The target is a DGC domain protein from Colwelliaceae. The site addressed here is a largely helical surface, bordered by loops, on which hydrophobic side chains lie among charged ones.

Target sequence: MSNVHKLSKIISDEKNCKPIVYSCSGCSNLAQMAHNISLTLDGDGIAEMSCVAGVVGKIEPIMAMANSGRPIIAIDGCALGCTKACLDKSGIKTDHYFKISDLGFEKRDKWDDSLTENTVAMKSVYASLIEAGIGFTQ

The starting design is a helical minibinder of 85 residues: MADRRRRRRRRAARLLNRLLRRRLRREARQQARLLRLAGLPEEAEEFEEEIDSLLANVDDLDFEQLSEVFDKAAEVIDRNARRLQ

In silico complex, binder last:
Amino acid sequence: MSNVHKLSKIISDEKNCKPIVYSCSGCSNLAQMAHNISLTLDGDGIAEMSCVAGVVGKIEPIMAMANSGRPIIAIDGCALGCTKACLDKSGIKTDHYFKISDLGFEKRDKWDDSLTENTVAMKSVYASLIEAGIGFTQ
Amino acid sequence: MADRRRRRRRRAARLLNRLLRRRLRREARQQARLLRLAGLPEEAEEFEEEIDSLLANVDDLDFEQLSEVFDKAAEVIDRNARRLQ
Repeated sequence: MSNVHKLSKIISDEKNCKPIVYSCSGCSNLAQMAHNISLTLDGDGIAEMSCVAGVVGKIEPIMAMANSGRPIIAIDGCALGCTKACLDKSGIKTDHYFKISDLGFEKRDKWDDSLTENTVAMKSVYASLIEAGIGFTQ
Repeated sequence: MADRRRRRRRRAARLLNRLLRRRLRREARQQARLLRLAGLPEEAEEFEEEIDSLLANVDDLDFEQLSEVFDKAAEVIDRNARRLQ
């Protein structure tokens, strides 16, 4: 078996295992939580963060990544579901969707940050990914 | 199946421990500094001791135990932040 075949298999397996995460870009406390969780997932190597605005704008390298066959995670802050809607209208199917507002937090100003709410949201997203087997399969 | 789920939970626990402990300690230090600037050094010391007690020995906790400890620590910090307003 040649080294090219071994390398091709390794690249394919990594691509199929590591999800891509998109979050909303709103200006509320809930939007900030969604964004921070996405950054954390990327920093922990659980997912790769990408730009939902680039998906809407059909920017070639971003769309290539979105269409790669990797699992898609979408995290929305408020009930409007802007991230999910953007992905849907761009033809990108989400494999795992989390809406922070479903945790019952009030939508407040971006400066009205709550450490308690952030902690609950972070744990809830991580638990849901574990249960789905997404991002924690290794 | 159960072994894979257990391994995923342990990995998640280690990641959350590192992330949340670092963030909670940073926030607690900021709050204690604000208490001292407000002329409340004894309150700052009590708050620091409470946070240190809650976060002692978190390295060996599983996901659910870590979750509970961090919820308590976050509540203490948020309660203190509201006192400073």

Helix 1 of the binder runs from target residues E131 and F136, past D44 and Y126, to L115, while helix 3 meets the target around S114 to T116 and K123. All structures and outcomes described here are computed predictions, and none rests on a binding measurement. Each mutant alters the binder and is compared with the best design so far.

The first mutant, L19M/L20I/R23F, alters the middle of helix 1, where L19 rests against target T40 and M122, L20 grazes T119 and K123, and R23 lies on L115. Predicted affinity decreases. No reliable binding pose emerges, so the loss cannot be traced to a particular contact.

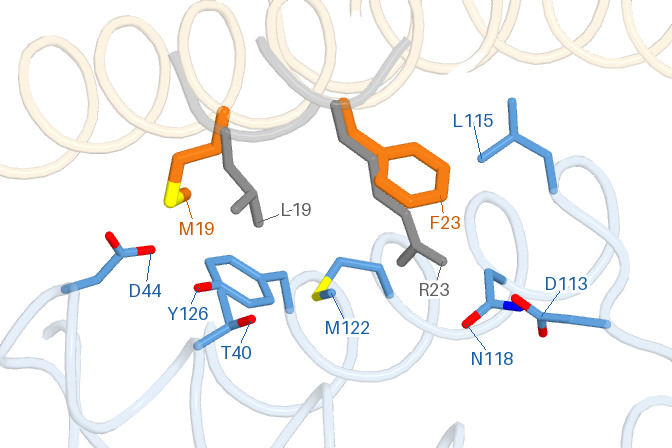
R23F and L19M, laid onto the earlier design's pose near T40, L115 and M122, with old side chains in gray, new ones in orange and target residues in blue. Only one of the repeated predictions is pictured each time, with dashes for its possible hydrogen bonds; the text follows the consensus of the predictions, so the two can differ.

L15R/L20I pairs the same isoleucine with a charged replacement for L15, which touches target D44 and I46. The combination is computed to be unfavorable. The binder's placement becomes uncertain, and either mutation could be responsible.

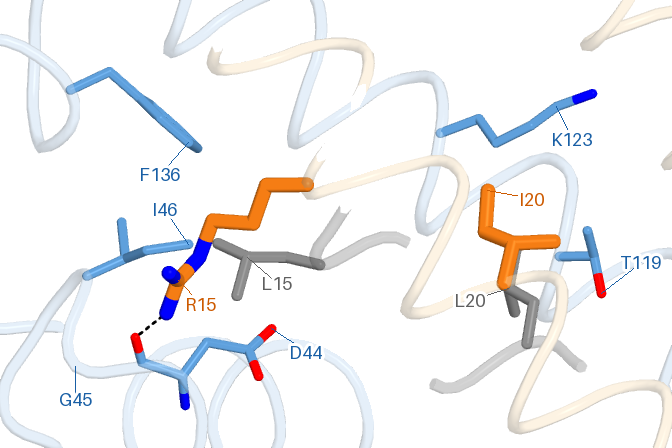
L15R and L20I with target D44, I46, T119 and K123.

L20I/R23F changes the residues beside target K123 and L115 while keeping binder L19. It is predicted to be damaging, again without a dependable pose. L19M is therefore not needed for a loss, and the starting design stands.

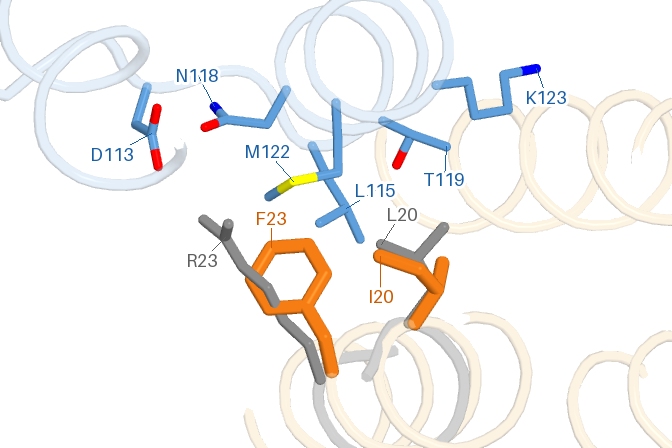
R23F and L20I, laid onto the earlier design's pose near target L115, T119 and K123.

In A13Y/L16A/L20I, the mutation at the lightly engaged L20 is joined by changes at A13, which has no stable partner, and L16, which lies against target Y126. Predicted affinity increases greatly, and all three mutations are carried forward. The binder shifts: Y13 covers target A127 and I130 and hydrogen bonds to E131, A16 meets Y126 and F136, and I20 settles against M122, K123 and Y126. Binder R9 also takes over from R5 in the salt bridge to E131. The tyrosine plausibly supplies an anchor, and the new pose may suit isoleucine better, although no mutation is tested alone.

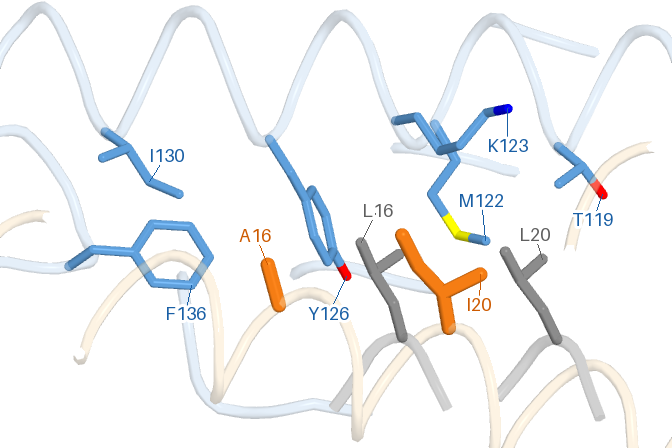
L20I and L16A with target M122, K123, Y126 and F136.

R8H/E27L/D78P replaces R8, now free of the target, E27, which touches target L115, and D78, which hydrogen bonds to T116 and the backbone of L115 and T116. The result is computed to be strongly unfavorable, with no well-defined complex. Proline is the likeliest cause, since it cannot reproduce the carboxylate's hydrogen bonds and tends to break helices.

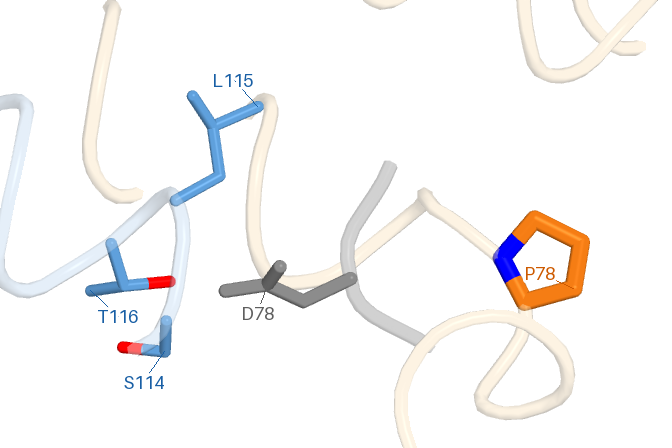
D78P, laid onto the earlier design's pose beside target S114, L115 and T116.

R6E/A16M reverses a charge outside the interface and enlarges the alanine facing target Y126 and F136. The pair is predicted to be tolerated, but offers no gain and is not kept. M16 reaches target Y126, A127 and I130, while binder L19 loses I46 and Y126, suggesting that one set of contacts is traded for another.

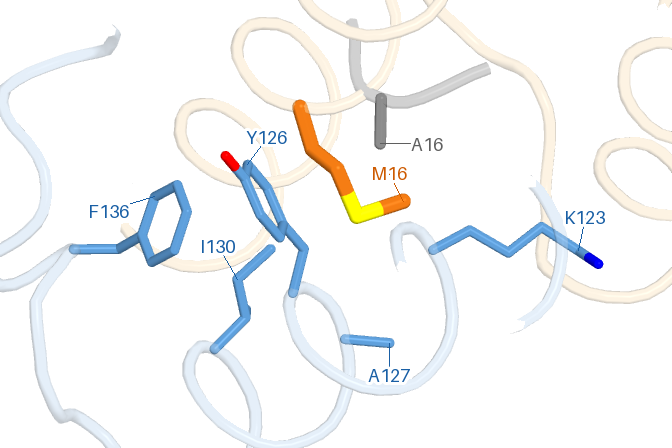
A16M with target Y126, A127, I130 and F136.

L15R/L19M exchanges two leucines, the first now against target F136 and the second against D44, I46 and Y126. This mutant is predicted to be advantageous and becomes the best design so far. R15 hydrogen bonds to the backbone of target D44 and lies along I46, while the flexible M19 retains the leucine's partners and adds F136. Both mutations appeared in unfavorable mutants earlier, so their value probably depends on the pose and the accompanying changes.

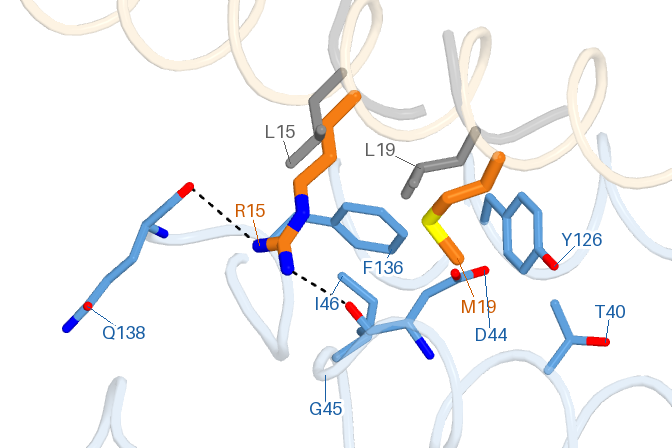
L19M and L15R with target D44, I46, Y126 and F136.

R15K/L24I/E27Q makes conservative changes to the arginine bonded to target D44 and to two residues touching L115. Predicted affinity decreases sharply. K15 keeps I46 but loses the backbone hydrogen bond, I24 leaves L115, and Q27 stays on it; binder M19 also loses F136. Lysine may lack the reach and bonding geometry of arginine, and the branching of isoleucine may fit position 24 poorly.

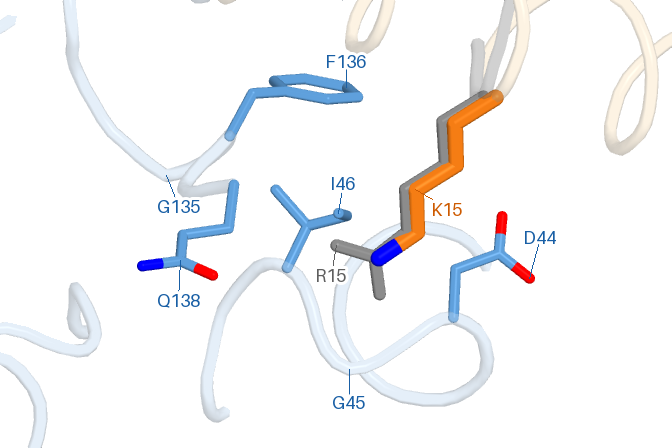
R15K with target D44, G45, I46 and F136.

R9Q/A16L/M19F removes the charge paired with target E131 and adds bulk at both positions that share Y126 and F136. It is predicted to be severely damaging, and the binder cannot be placed with confidence. Crowding by leucine and a rigid ring together, or loss of the salt bridge, could explain this; bulk at position 16 alone is less persuasive, as methionine is tolerated there.

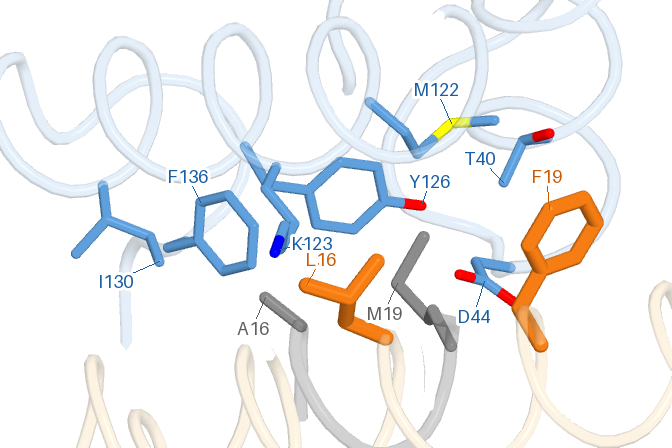
M19F and A16L with target D44, M122, Y126 and F136.

In R23F/L24Q/I77V, the original arginine contacts target M122, and the leucine and isoleucine both contact L115. Predicted affinity is essentially unchanged, and the mutant is set aside. F23 spreads across target N36, L115, N118 and M122, Q24 adds a hydrogen bond to T119, and both Q24 and V77 retain L115. The contacts do not explain why this broader interface brings no gain.

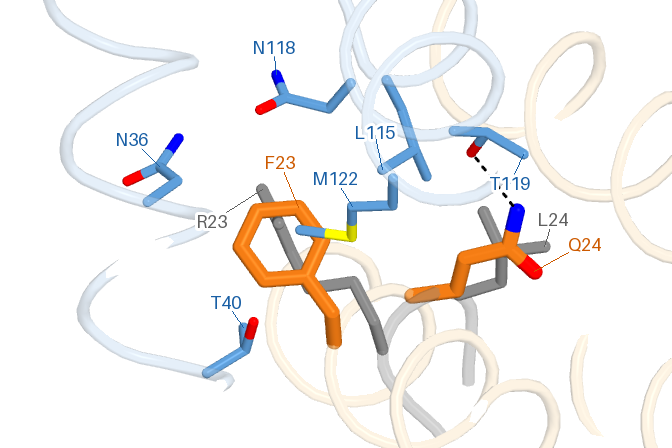
R23F and L24Q with target N36, L115, N118, T119 and M122.

Y13F/F70K removes the hydroxyl that bonds to target E131 and puts a charge in place of F70, which only brushes T119. The computed effect is highly unfavorable, leaving no credible pose. The hydrogen bond may matter, or F70 may support the binder's own fold.

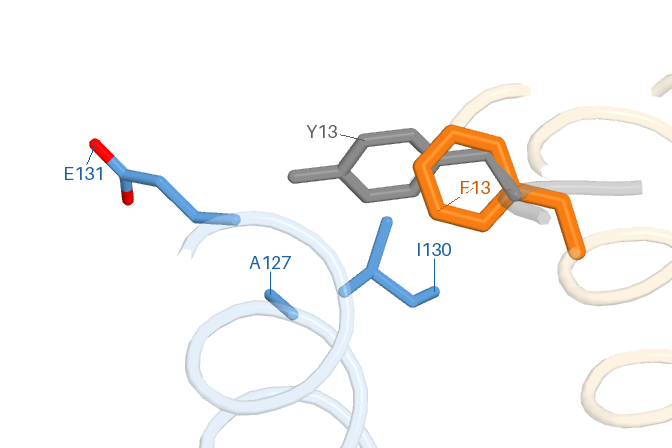
Y13F with target A127, I130 and E131.

F70T/A74R changes that same phenylalanine together with A74, which sits against target L115. Here too predicted affinity decreases steeply, and the complex is poorly defined. Arginine may be too large for the close approach of helix 3, though loss of the aromatic ring could also be the cause.

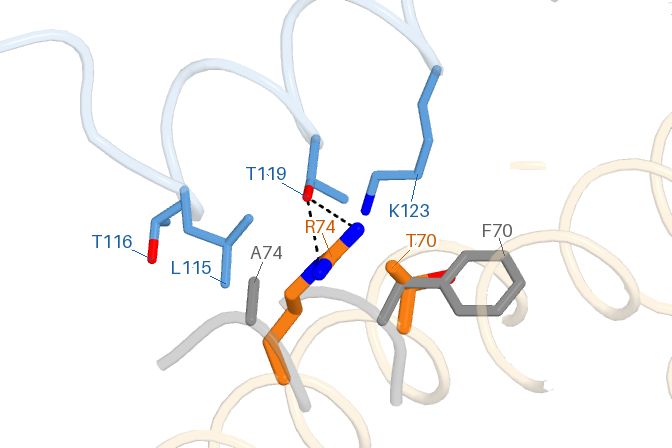
A74R and F70T with target L115, T116 and T119.

Y13S/R15Y/F70Q replaces the tyrosine on target A127, I130 and E131, the arginine on D44 and I46, and the phenylalanine near T119. This set is predicted to be very damaging. No trustworthy pose remains, perhaps because two anchors are removed at once. It also shares the loss of F70 with the previous two mutants, although that change is never isolated.

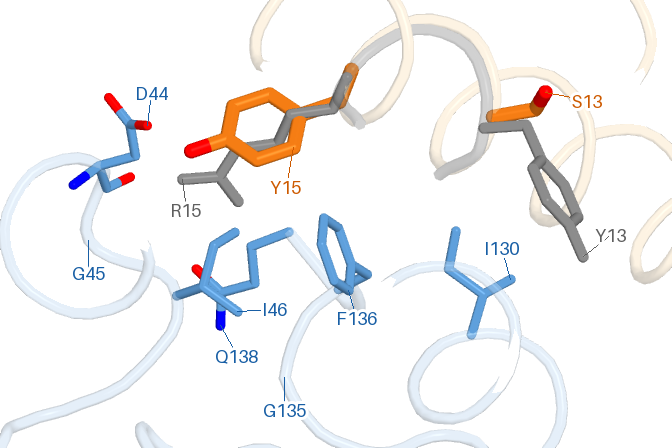
R15Y and Y13S, laid onto the earlier design's pose near target D44, I46, I130 and F136.

R22I/D71I substitutes isoleucine for two residues that form salt bridges, with target D44 and K123 respectively. The exchange is computed to be unfavorable. I71 finds target V120, but I22 has no lasting partner, and binder A16 and M19 lose part of their packing. The new contacts apparently do not repay the loss of complementary charges.

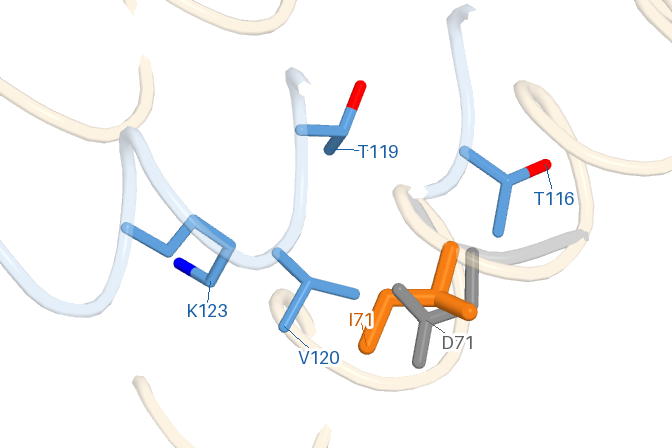
D71I with target T116, T119, V120 and K123.

L24Q/E49R/E75R alters the leucine on target L115, a helix 2 glutamate outside the interface, and a glutamate that skims T116. Predicted affinity increases, and the three mutations are retained. Q24 preserves the L115 contact and hydrogen bonds to target T119, whereas binder R49 and R75 gain no partners. The glutamine offers a visible explanation, but it made the same bond in a neutral mutant, so the charge reversals may contribute.

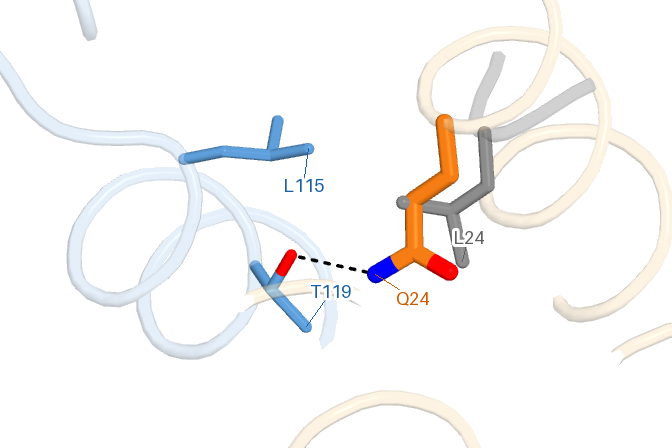
L24Q with target L115 and T119.

R11A/E42D/V76I changes R11, in marginal contact with target Q138, and two binder residues with no consistent contact. It is predicted to be tolerated, without benefit, and is not adopted. None of the new side chains engages the target, which probably explains the neutral result, although binder D78 gains a hydrogen bond to S114.

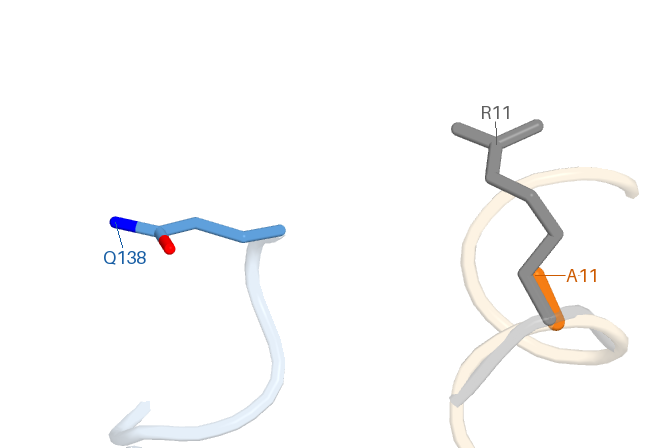
R11A with target Q138.

The best design overall carries A13Y/L15R/L16A/L19M/L20I/L24Q/E49R/E75R. It is computed to be far more favorable than the start, and its interface is predicted with confidence.

Final sequence: MADRRRRRRRRAYRRANRMIRRRQRREARQQARLLRLAGLPEEAEEFEREIDSLLANVDDLDFEQLSEVFDKAARVIDRNARRLQ

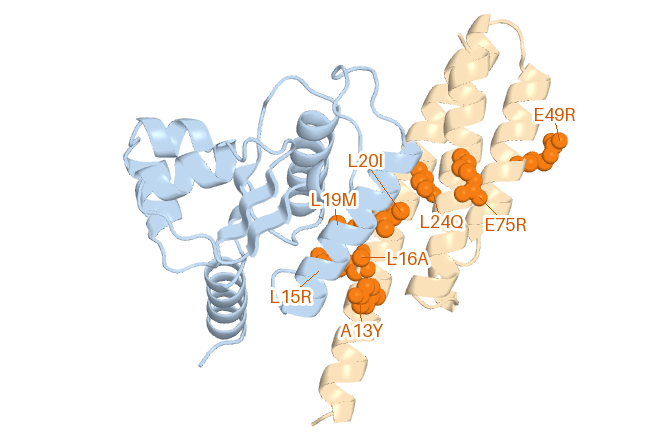
The final complex, with the target in pale blue, the binder in pale orange and side chains that differ from the start as orange spheres.

For this target, the predictions favor a binder whose first helix covers the hydrophobic surface around Y126, I130 and F136, using tyrosine at position 13, alanine (or a tolerated methionine) at 16, flexible methionine at 19 and isoleucine at 20. At the margins they favor side chains that both pack and hydrogen bond, namely arginine at 15 and glutamine at 24, along with complementary charges: binder R9, R22 and D71 opposite target E131, D44 and K123. On helix 3, a small residue at 74 and an aliphatic one at 77 suit target L115, while aspartate at 78 engages the adjacent backbone.

The changes to avoid, all inferred from combined mutations, are proline at 78, arginine at 74, bulk at 16 and 19 together, hydrophobic replacements for the salt bridges, and loss of the hydrogen bonding groups at 13 and 15. The predictions also favor keeping binder F70, even though it makes little contact with the target.